# Shaping a minibinder against a bacterial DUF2971 domain-containing protein

Target sequence, possibly one domain of the protein: MVRTNREEKIPDMPLPAFDELPFNARPDLTPYLLHLTKNTKPEDEFSAYDNLVNILKTGEIWGSSSKKGFIKGPHKAACFMDVPFASLKYVLTPENSDPQSPRYEPYGIAITKRYAYGEGCRPVLYLSDTETAELQIPRNELWRVVRLEVSKKGWISWLHEREWRCKGNFPLPSVAQAVFVRSTREAERLTKEIAASKSEFKCRPRAVIPLTVMCQGLLA

Starting minibinder, 63 residues: NRRLRRFIRRRLREIRRAMKFLQISPDDDDDEDEEDVEIAKMIRREAIIFMFEYFLEQVRERL

The two are predicted to dock like this:
Amino acid sequence: MVRTNREEKIPDMPLPAFDELPFNARPDLTPYLLHLTKNTKPEDEFSAYDNLVNILKTGEIWGSSSKKGFIKGPHKAACFMDVPFASLKYVLTPENSDPQSPRYEPYGIAITKRYAYGEGCRPVLYLSDTETAELQIPRNELWRVVRLEVSKKGWISWLHEREWRCKGNFPLPSVAQAVFVRSTREAERLTKEIAASKSEFKCRPRAVIPLTVMCQGLLA
Amino acid sequence: NRRLRRFIRRRLREIRRAMKFLQISPDDDDDEDEEDVEIAKMIRREAIIFMFEYFLEQVRERL
Repeated sequence: MVRTNREEKIPDMPLPAFDELPFNARPDLTPYLLHLTKNTKPEDEFSAYDNLVNILKTGEIWGSSSKKGFIKGPHKAACFMDVPFASLKYVLTPENSDPQSPRYEPYGIAITKRYAYGEGCRPVLYLSDTETAELQIPRNELWRVVRLEVSKKGWISWLHEREWRCKGNFPLPSVAQAVFVRSTREAERLTKEIAASKSEFKCRPRAVIPLTVMCQGLLA
Repeated sequence: NRRLRRFIRRRLREIRRAMKFLQISPDDDDDEDEEDVEIAKMIRREAIIFMFEYFLEQVRERL
């Protein structure tokens, strides 16, 4: 009996259900993504806290594009980390949290991978510049690509970011899995503000988590 | 060790204050989407574990 082309490469197995996925067995794998906010200007016009509140009120994370080069091509993208919440201790270090020019600050939001995937968010493609050219990645799709070079000369690697990206701005769900802020005082403040003004918040979190009791990088 | 006991007492008060933000609520179980509820619970459990691991680390540094 001659089989069709379909049988050569198509798996016969049913797709796994959510509870069959390895999240309970692998603490390094999660069904959620994290987005961290930071201040927007050197003069501190808007703090990372203020930007988090604004994102929750407007229901949108603005995509970034930078001539300084992290996102290729003509489109902005919203960026996320595919890391466990507990791994924030490796992200929020004194070196990364310089108040004058912070790479990361202890403010952000957690959303599900299912929601993000439905909005077009995807893991980045790690490619060398040569591979990007050889694969003929369309100019409009270059926002997916993060450079990866490994040779005896050295490494250009951002694999530790475990990055996902969504083209353009990212619309938040009406309910986020969590938000996190630096301190218990800020958690109390944000919780009270949301409770007092629910109609002003397009996105509301299931929890507001203070980080200072949890992170070595946030000096106690 | 009196200094260590004062440190532990202070940290446990801070942990106690933070725990009110990490409680797993019966209201979370009322959601129709079981996956979203389980993910929210997972994040809270991770935060609790993370908080106590950090506390134990701070205690170890002071021995």

The site combined a largely nonpolar surface, including target Phe18, Pro31, Tyr32, Phe85, Ile209, Val213 and Met214, with the charged Arg114, Glu188 and Arg206. The binder's first helix lay against target Thr184 and Glu188, an acidic loop faced the two arginines, and the second helix covered the nonpolar surface.

Structures and binding changes alike came from a prediction model, and none was measured in the laboratory. Each step mutated the incumbent, the best design up to that point.

## 1. I24V/A47V

I24V/A47V left predicted binding about the same, so the starting design remained the incumbent. In the binder's second helix, Val47 kept alanine's contacts with target Ile209 and Met214 but lost Phe85. In the loop, binder Val24 grazed target Arg206, whereas isoleucine had no lasting partner. The extra bulk at position 47 apparently fitted without adding much.

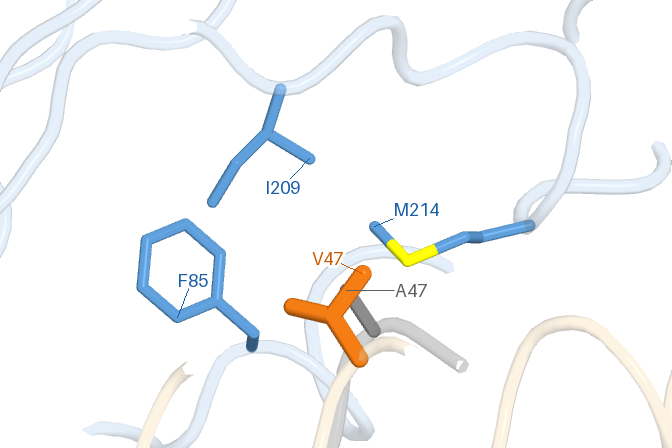
A47V beside target Phe85, Ile209 and Met214, with the old side chain gray, the new one orange and target residues blue. Dashes in these pictures mark polar contacts in a single prediction; only those that persist from model to model count as bonds in the text.

## 2. F21L/Q23Y

F21L/Q23Y was predicted to boost binding and was carried forward. At the end of the binder's first helix, Leu21 gave up phenylalanine's contacts with target Thr184 and Pro210, kept Ala187 and Glu188, and gained Thr191 and a backbone hydrogen bond with Val208. Binder Tyr23, replacing an unengaged glutamine, only brushed target Arg206. Binder Glu14 also gained a hydrogen bond to target Thr184, so the helix may have seated better, although neither mutation was tested alone.

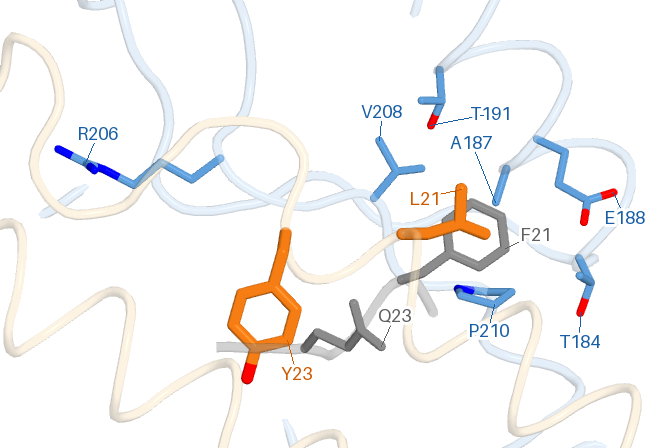
F21L/Q23Y with target Thr184, Ala187, Glu188, Thr191, Arg206, Val208 and Pro210.

## 3. L21F/I43L/F50Q

L21F/I43L/F50Q ranked level with the incumbent and was set aside. The restored binder Phe21 kept the backbone bond to target Val208, which therefore did not require leucine. In the second helix, binder Leu43 and Gln50 both reached target Phe85, but Gln50 lost the old ring's contacts with target Lys89 and Cys215. Gains and losses may have cancelled.

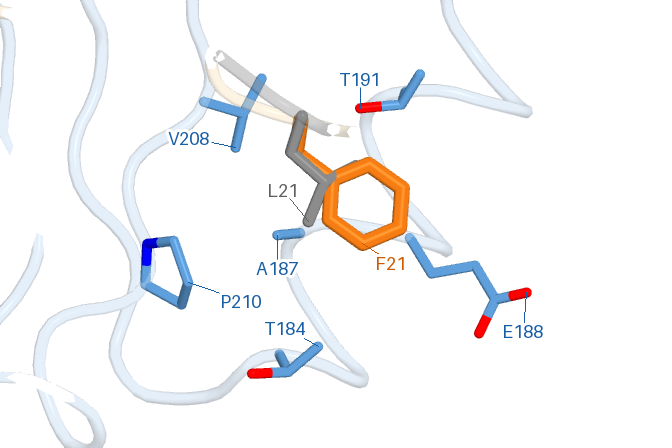
L21F among target Thr184, Ala187, Glu188, Thr191 and Val208.

## 4. M51F

With M51F, the design was expected to be a stronger binder and became the incumbent. In the second helix, binder Met51 had rested against target Val213 and Met214; phenylalanine kept both and reached Ile209. A broad, rigid ring probably filled this hydrophobic patch better than a flexible chain. Farther away, binder Asp27 gained a salt bridge to target Lys198.

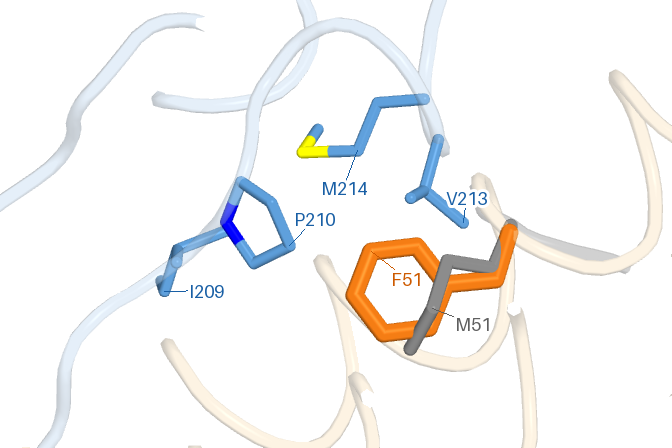
M51F with target Ile209, Pro210, Val213 and Met214.

## 5. I39L/Y54N

I39L/Y54N was predicted to diminish binding and was dropped. Both positions lay in the second helix. Binder Leu39 retained target Phe18, Pro31, Tyr32 and Thr112 but lost Gln177. Binder Asn54 gave up tyrosine's reach to target Leu219 and hydrogen-bonded to the backbone of Val213. This step alone could not assign the cost to either mutation.

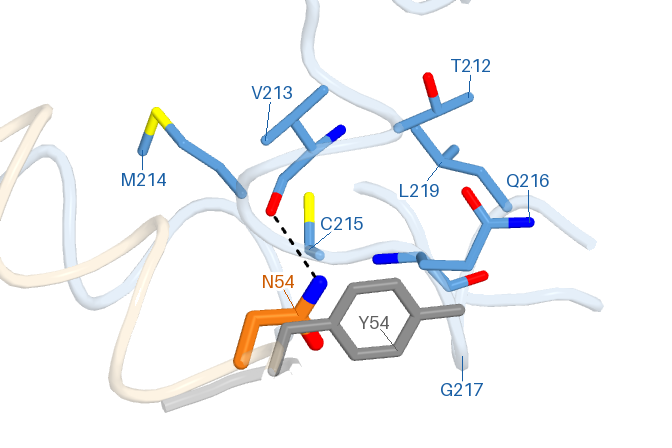
Y54N alongside target Thr212 through Gly217 and Leu219.

## 6. I39L

I39L alone ranked far worse, and the incumbent stood. Binder Leu39 again lost target Gln177 while gaining a backbone hydrogen bond to Tyr32, and binder Asp36 lost its salt bridge to target Arg114. Isoleucine branches closer to the backbone than leucine, a shape that seemingly suited this spot. The milder loss in step 5 suggested that Y54N had been compensating.

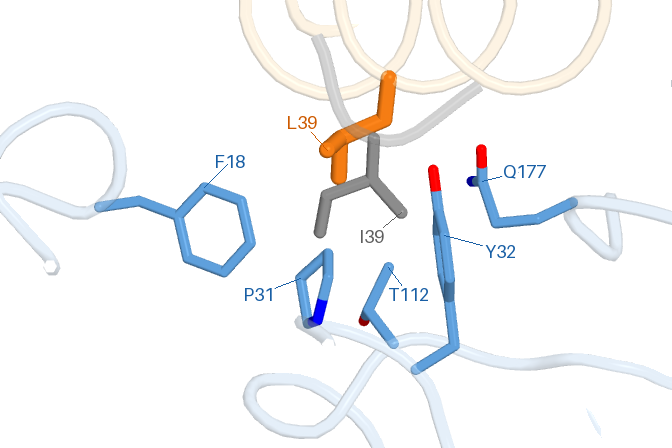
I39L with target Phe18, Pro31, Tyr32, Thr112 and Gln177.

## 7. I24V/I43M/Y54N

By the model, I24V/I43M/Y54N was more likely to bind, and all three mutations were kept. Binder Met43 added target Phe85 to isoleucine's contacts with Tyr32 and Gln177. Binder Asn54 traded some of tyrosine's packing for hydrogen bonds to the backbone of target Val213 and Gln216, a role suited to a short amide. Binder Val24 touched less of the target than isoleucine had, but preserved a backbone bond to target Arg206. Steps 5 and 6 pointed to Asn54 as a contributor, though its share here was not isolated.

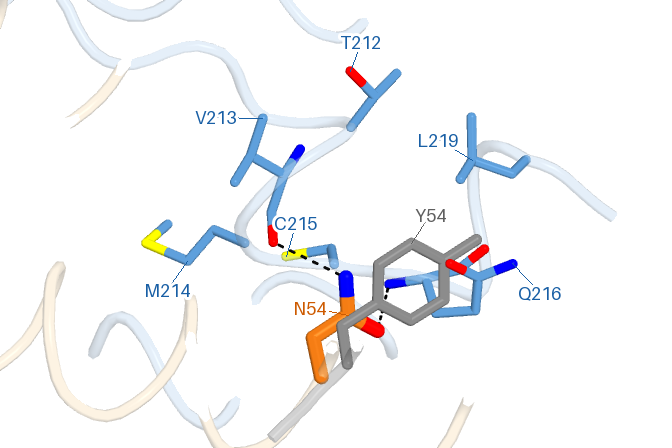
Y54N with target Thr212 through Gln216 and Leu219.

## 8. F50L/Q58E

F50L/Q58E ranked better and became the incumbent. In the second helix, binder Leu50 held phenylalanine's contacts with target Phe85 and Ala86 and added Met214. Near the helix end, binder Glu58 lost glutamine's hydrogen bond to target Gln216 and only skimmed Thr212, whose backbone gained hydrogen bonds from binder Arg11 and Asn54. Together, the mutations may have let this end settle more snugly.

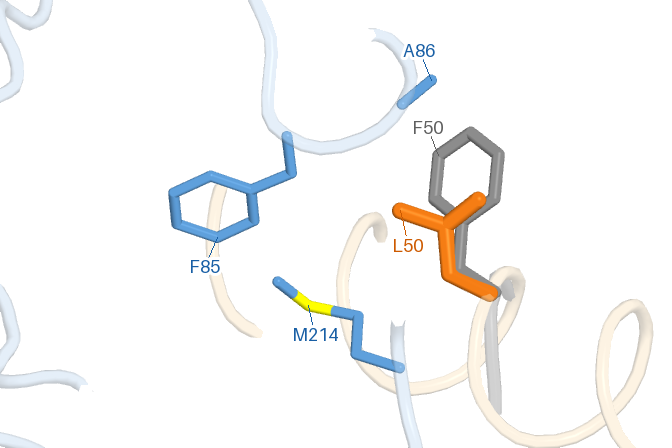
F50L beside target Phe85, Ala86 and Met214.

## 9. I39Q/M43W/R45N

The I39Q/M43W/R45N variant was expected to be a much weaker binder and was discarded. Binder Gln39 kept only target Pro31, losing Phe18 and Thr112. Binder Trp43 exchanged target Gln177 for Ile209, while binder position 45 stayed off the interface. A polar group on a nonpolar patch and a bulky neighbor could each have disturbed the fit; even binder Glu14, on the other helix, lost its hold on target Thr184.

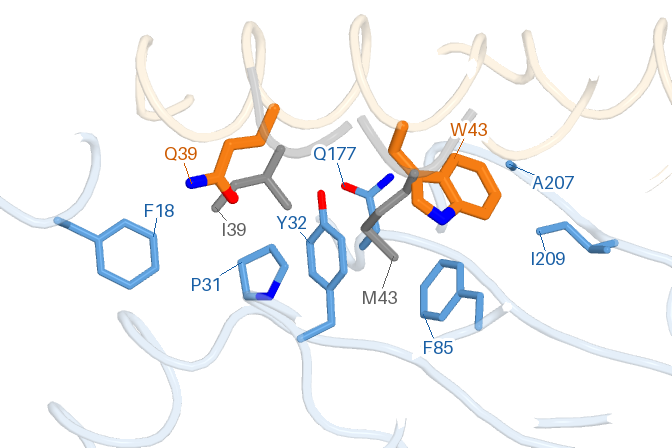
I39Q/M43W with target Phe18, Pro31, Tyr32, Phe85, Gln177 and Ile209.

## 10. R17P/E32D/D33K

R17P/E32D/D33K was predicted to diminish binding sharply and was not kept. Binder Pro17 lost arginine's salt bridge to target Glu188 and, lacking a backbone amide hydrogen, may have distorted the first helix. In the loop, binder Asp32 preserved the bridge to target Arg206, but the charge reversal to Lys33 removed the binder's link from that position to target Arg114. Either lost charge pair, or helix strain, could have contributed.

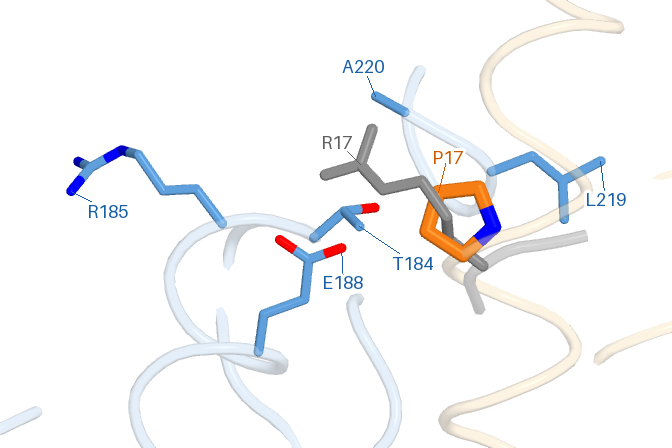
R17P near target Thr184, Arg185 and Glu188.

## 11. S25V/F52Y

S25V/F52Y made little difference to predicted binding, and the incumbent stayed. In the loop, binder Val25 made glancing contact with target Arg206, where serine had been unengaged. Neither ring at binder position 52 consistently met the target. Both sites were probably too peripheral for these mutations to matter.

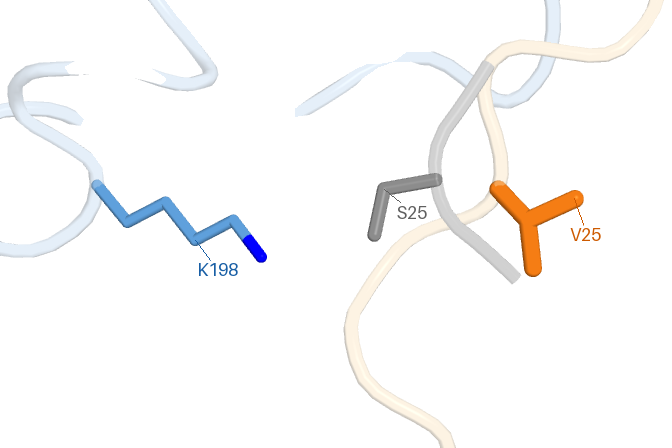
S25V shown with target Lys198.

## 12. E32S/E53Q

E32S/E53Q was about as likely to bind as the incumbent, by the model, and was not adopted. Binder Ser32 lost glutamate's salt bridge to target Arg206, and binder Asp27 parted from target Lys198. Binder position 53 had no regular partner before or after. These bridges may have been worth little, as is common for charge pairs exposed to water.

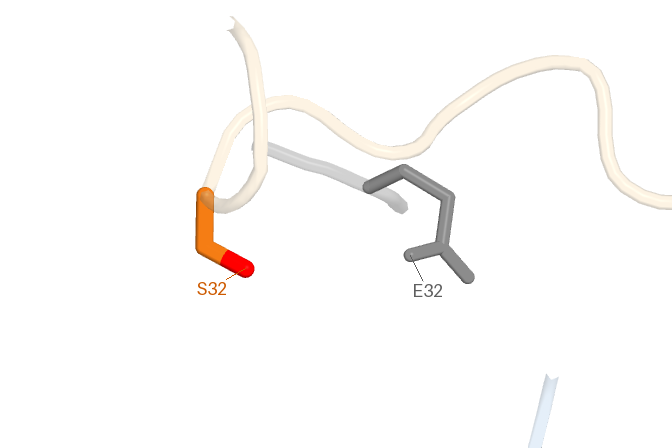
E32S with the old binder overlaid on the new pose and no target residue near enough to draw.

## 13. V24I/S25R/F51M

V24I/S25R/F51M ranked worse and was rejected. Binder Ile24 packed more widely than valine but lost the backbone bond to target Arg206. Binder Arg25 reached target Val175 and Arg206, bringing positive charge close to both Arg204 and Arg206. Binder Met51 lost target Ile209, reversing step 4. That reversal was a plausible cause, perhaps compounded by charge repulsion.

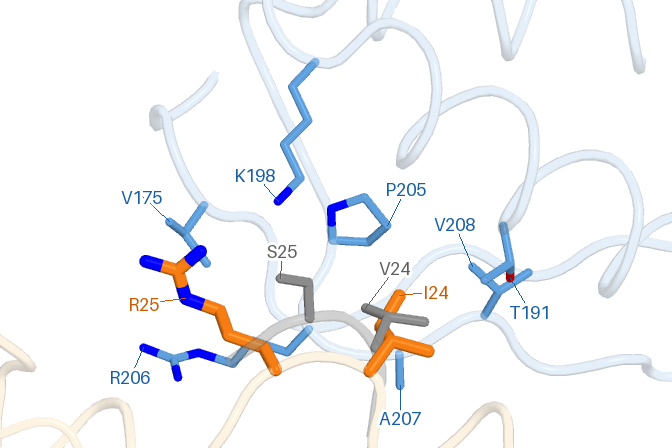
V24I/S25R with target Val175, Thr191, Lys198 and Pro205 through Val208.

## 14. E32S

On its own, E32S left predicted binding essentially unchanged, so the incumbent kept Glu32. Binder Ser32 this time replaced the salt bridge to target Arg206 with a hydrogen bond. As in step 12, a charge at this loop position appeared dispensable.

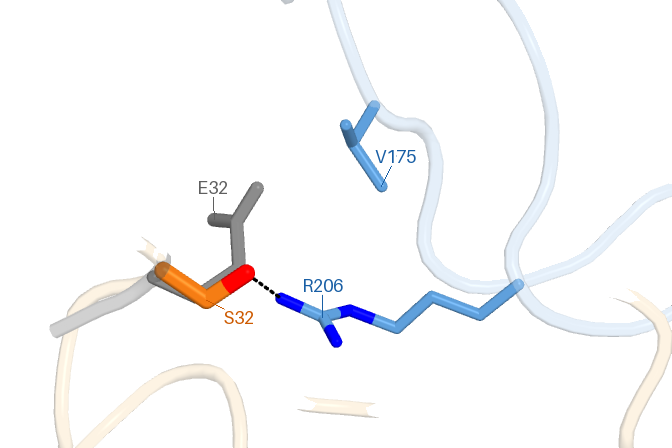
E32S beside target Val175 and Arg206.

## 15. E53Q

E53Q ranked about even with the incumbent and was not retained. Neither glutamate nor glutamine at this position in the binder's second helix engaged the target. With step 14, this indicated that step 12 had combined two neutral mutations rather than two opposing ones.

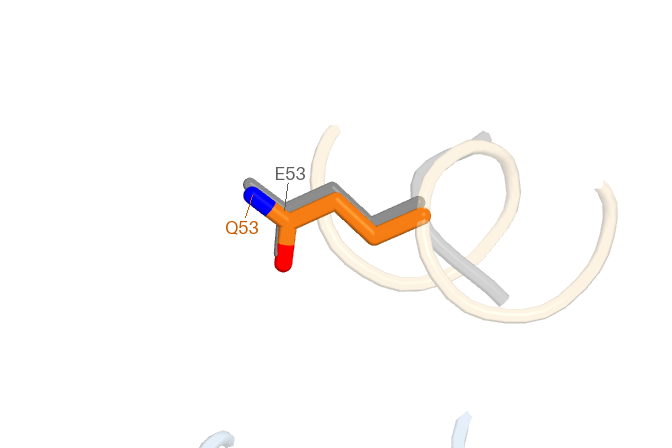
E53Q, with no target residue close enough to show.

## The best design and what this target wants

The overall best design emerged from step 8. It carried F21L/Q23Y/I24V/I43M/F50L/M51F/Y54N/Q58E, ranked far better than the start and had a confidently predicted interface.

Its sequence: NRRLRRFIRRRLREIRRAMKLLYVSPDDDDDEDEEDVEIAKMMRREAIILFFENFLEEVRERL

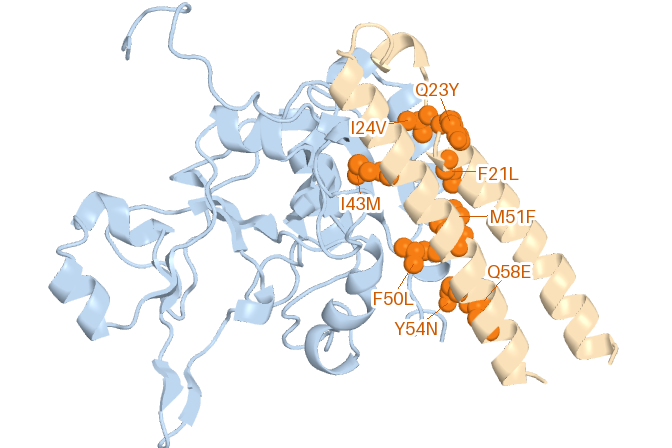
The whole final complex, with the target pale blue, the binder pale orange and side chains changed from the start as orange spheres.

The predictions favored a hydrophobic face on the binder's second helix. Single mutations gave the clearest evidence, supporting binder Ile39 against target Phe18, Pro31 and Thr112, and binder Phe51 against target Ile209, Val213 and Met214. Binder Met43 and Leu50, both on target Phe85, were favored only in combinations, as was binder Asn54, whose amide bonded to the target backbone at Thr212 and Val213.

Around that face, the preferred design placed nonpolar binder Leu21 and Val24 against target Thr191, with backbone bonds to target Val208 and Arg206. It paired binder Arg17 with target Glu188, and the acidic binder Asp33, Glu35 and Asp36 with target Arg114. Binder positions 32, 52 and 53 looked more forgiving.

The predictions argued most directly against leucine at binder position 39. With less certainty, because the mutations came in groups, they also disfavored glutamine there, tryptophan at 43, proline at 17, and positive charges at 25 or 33, near the target's arginines.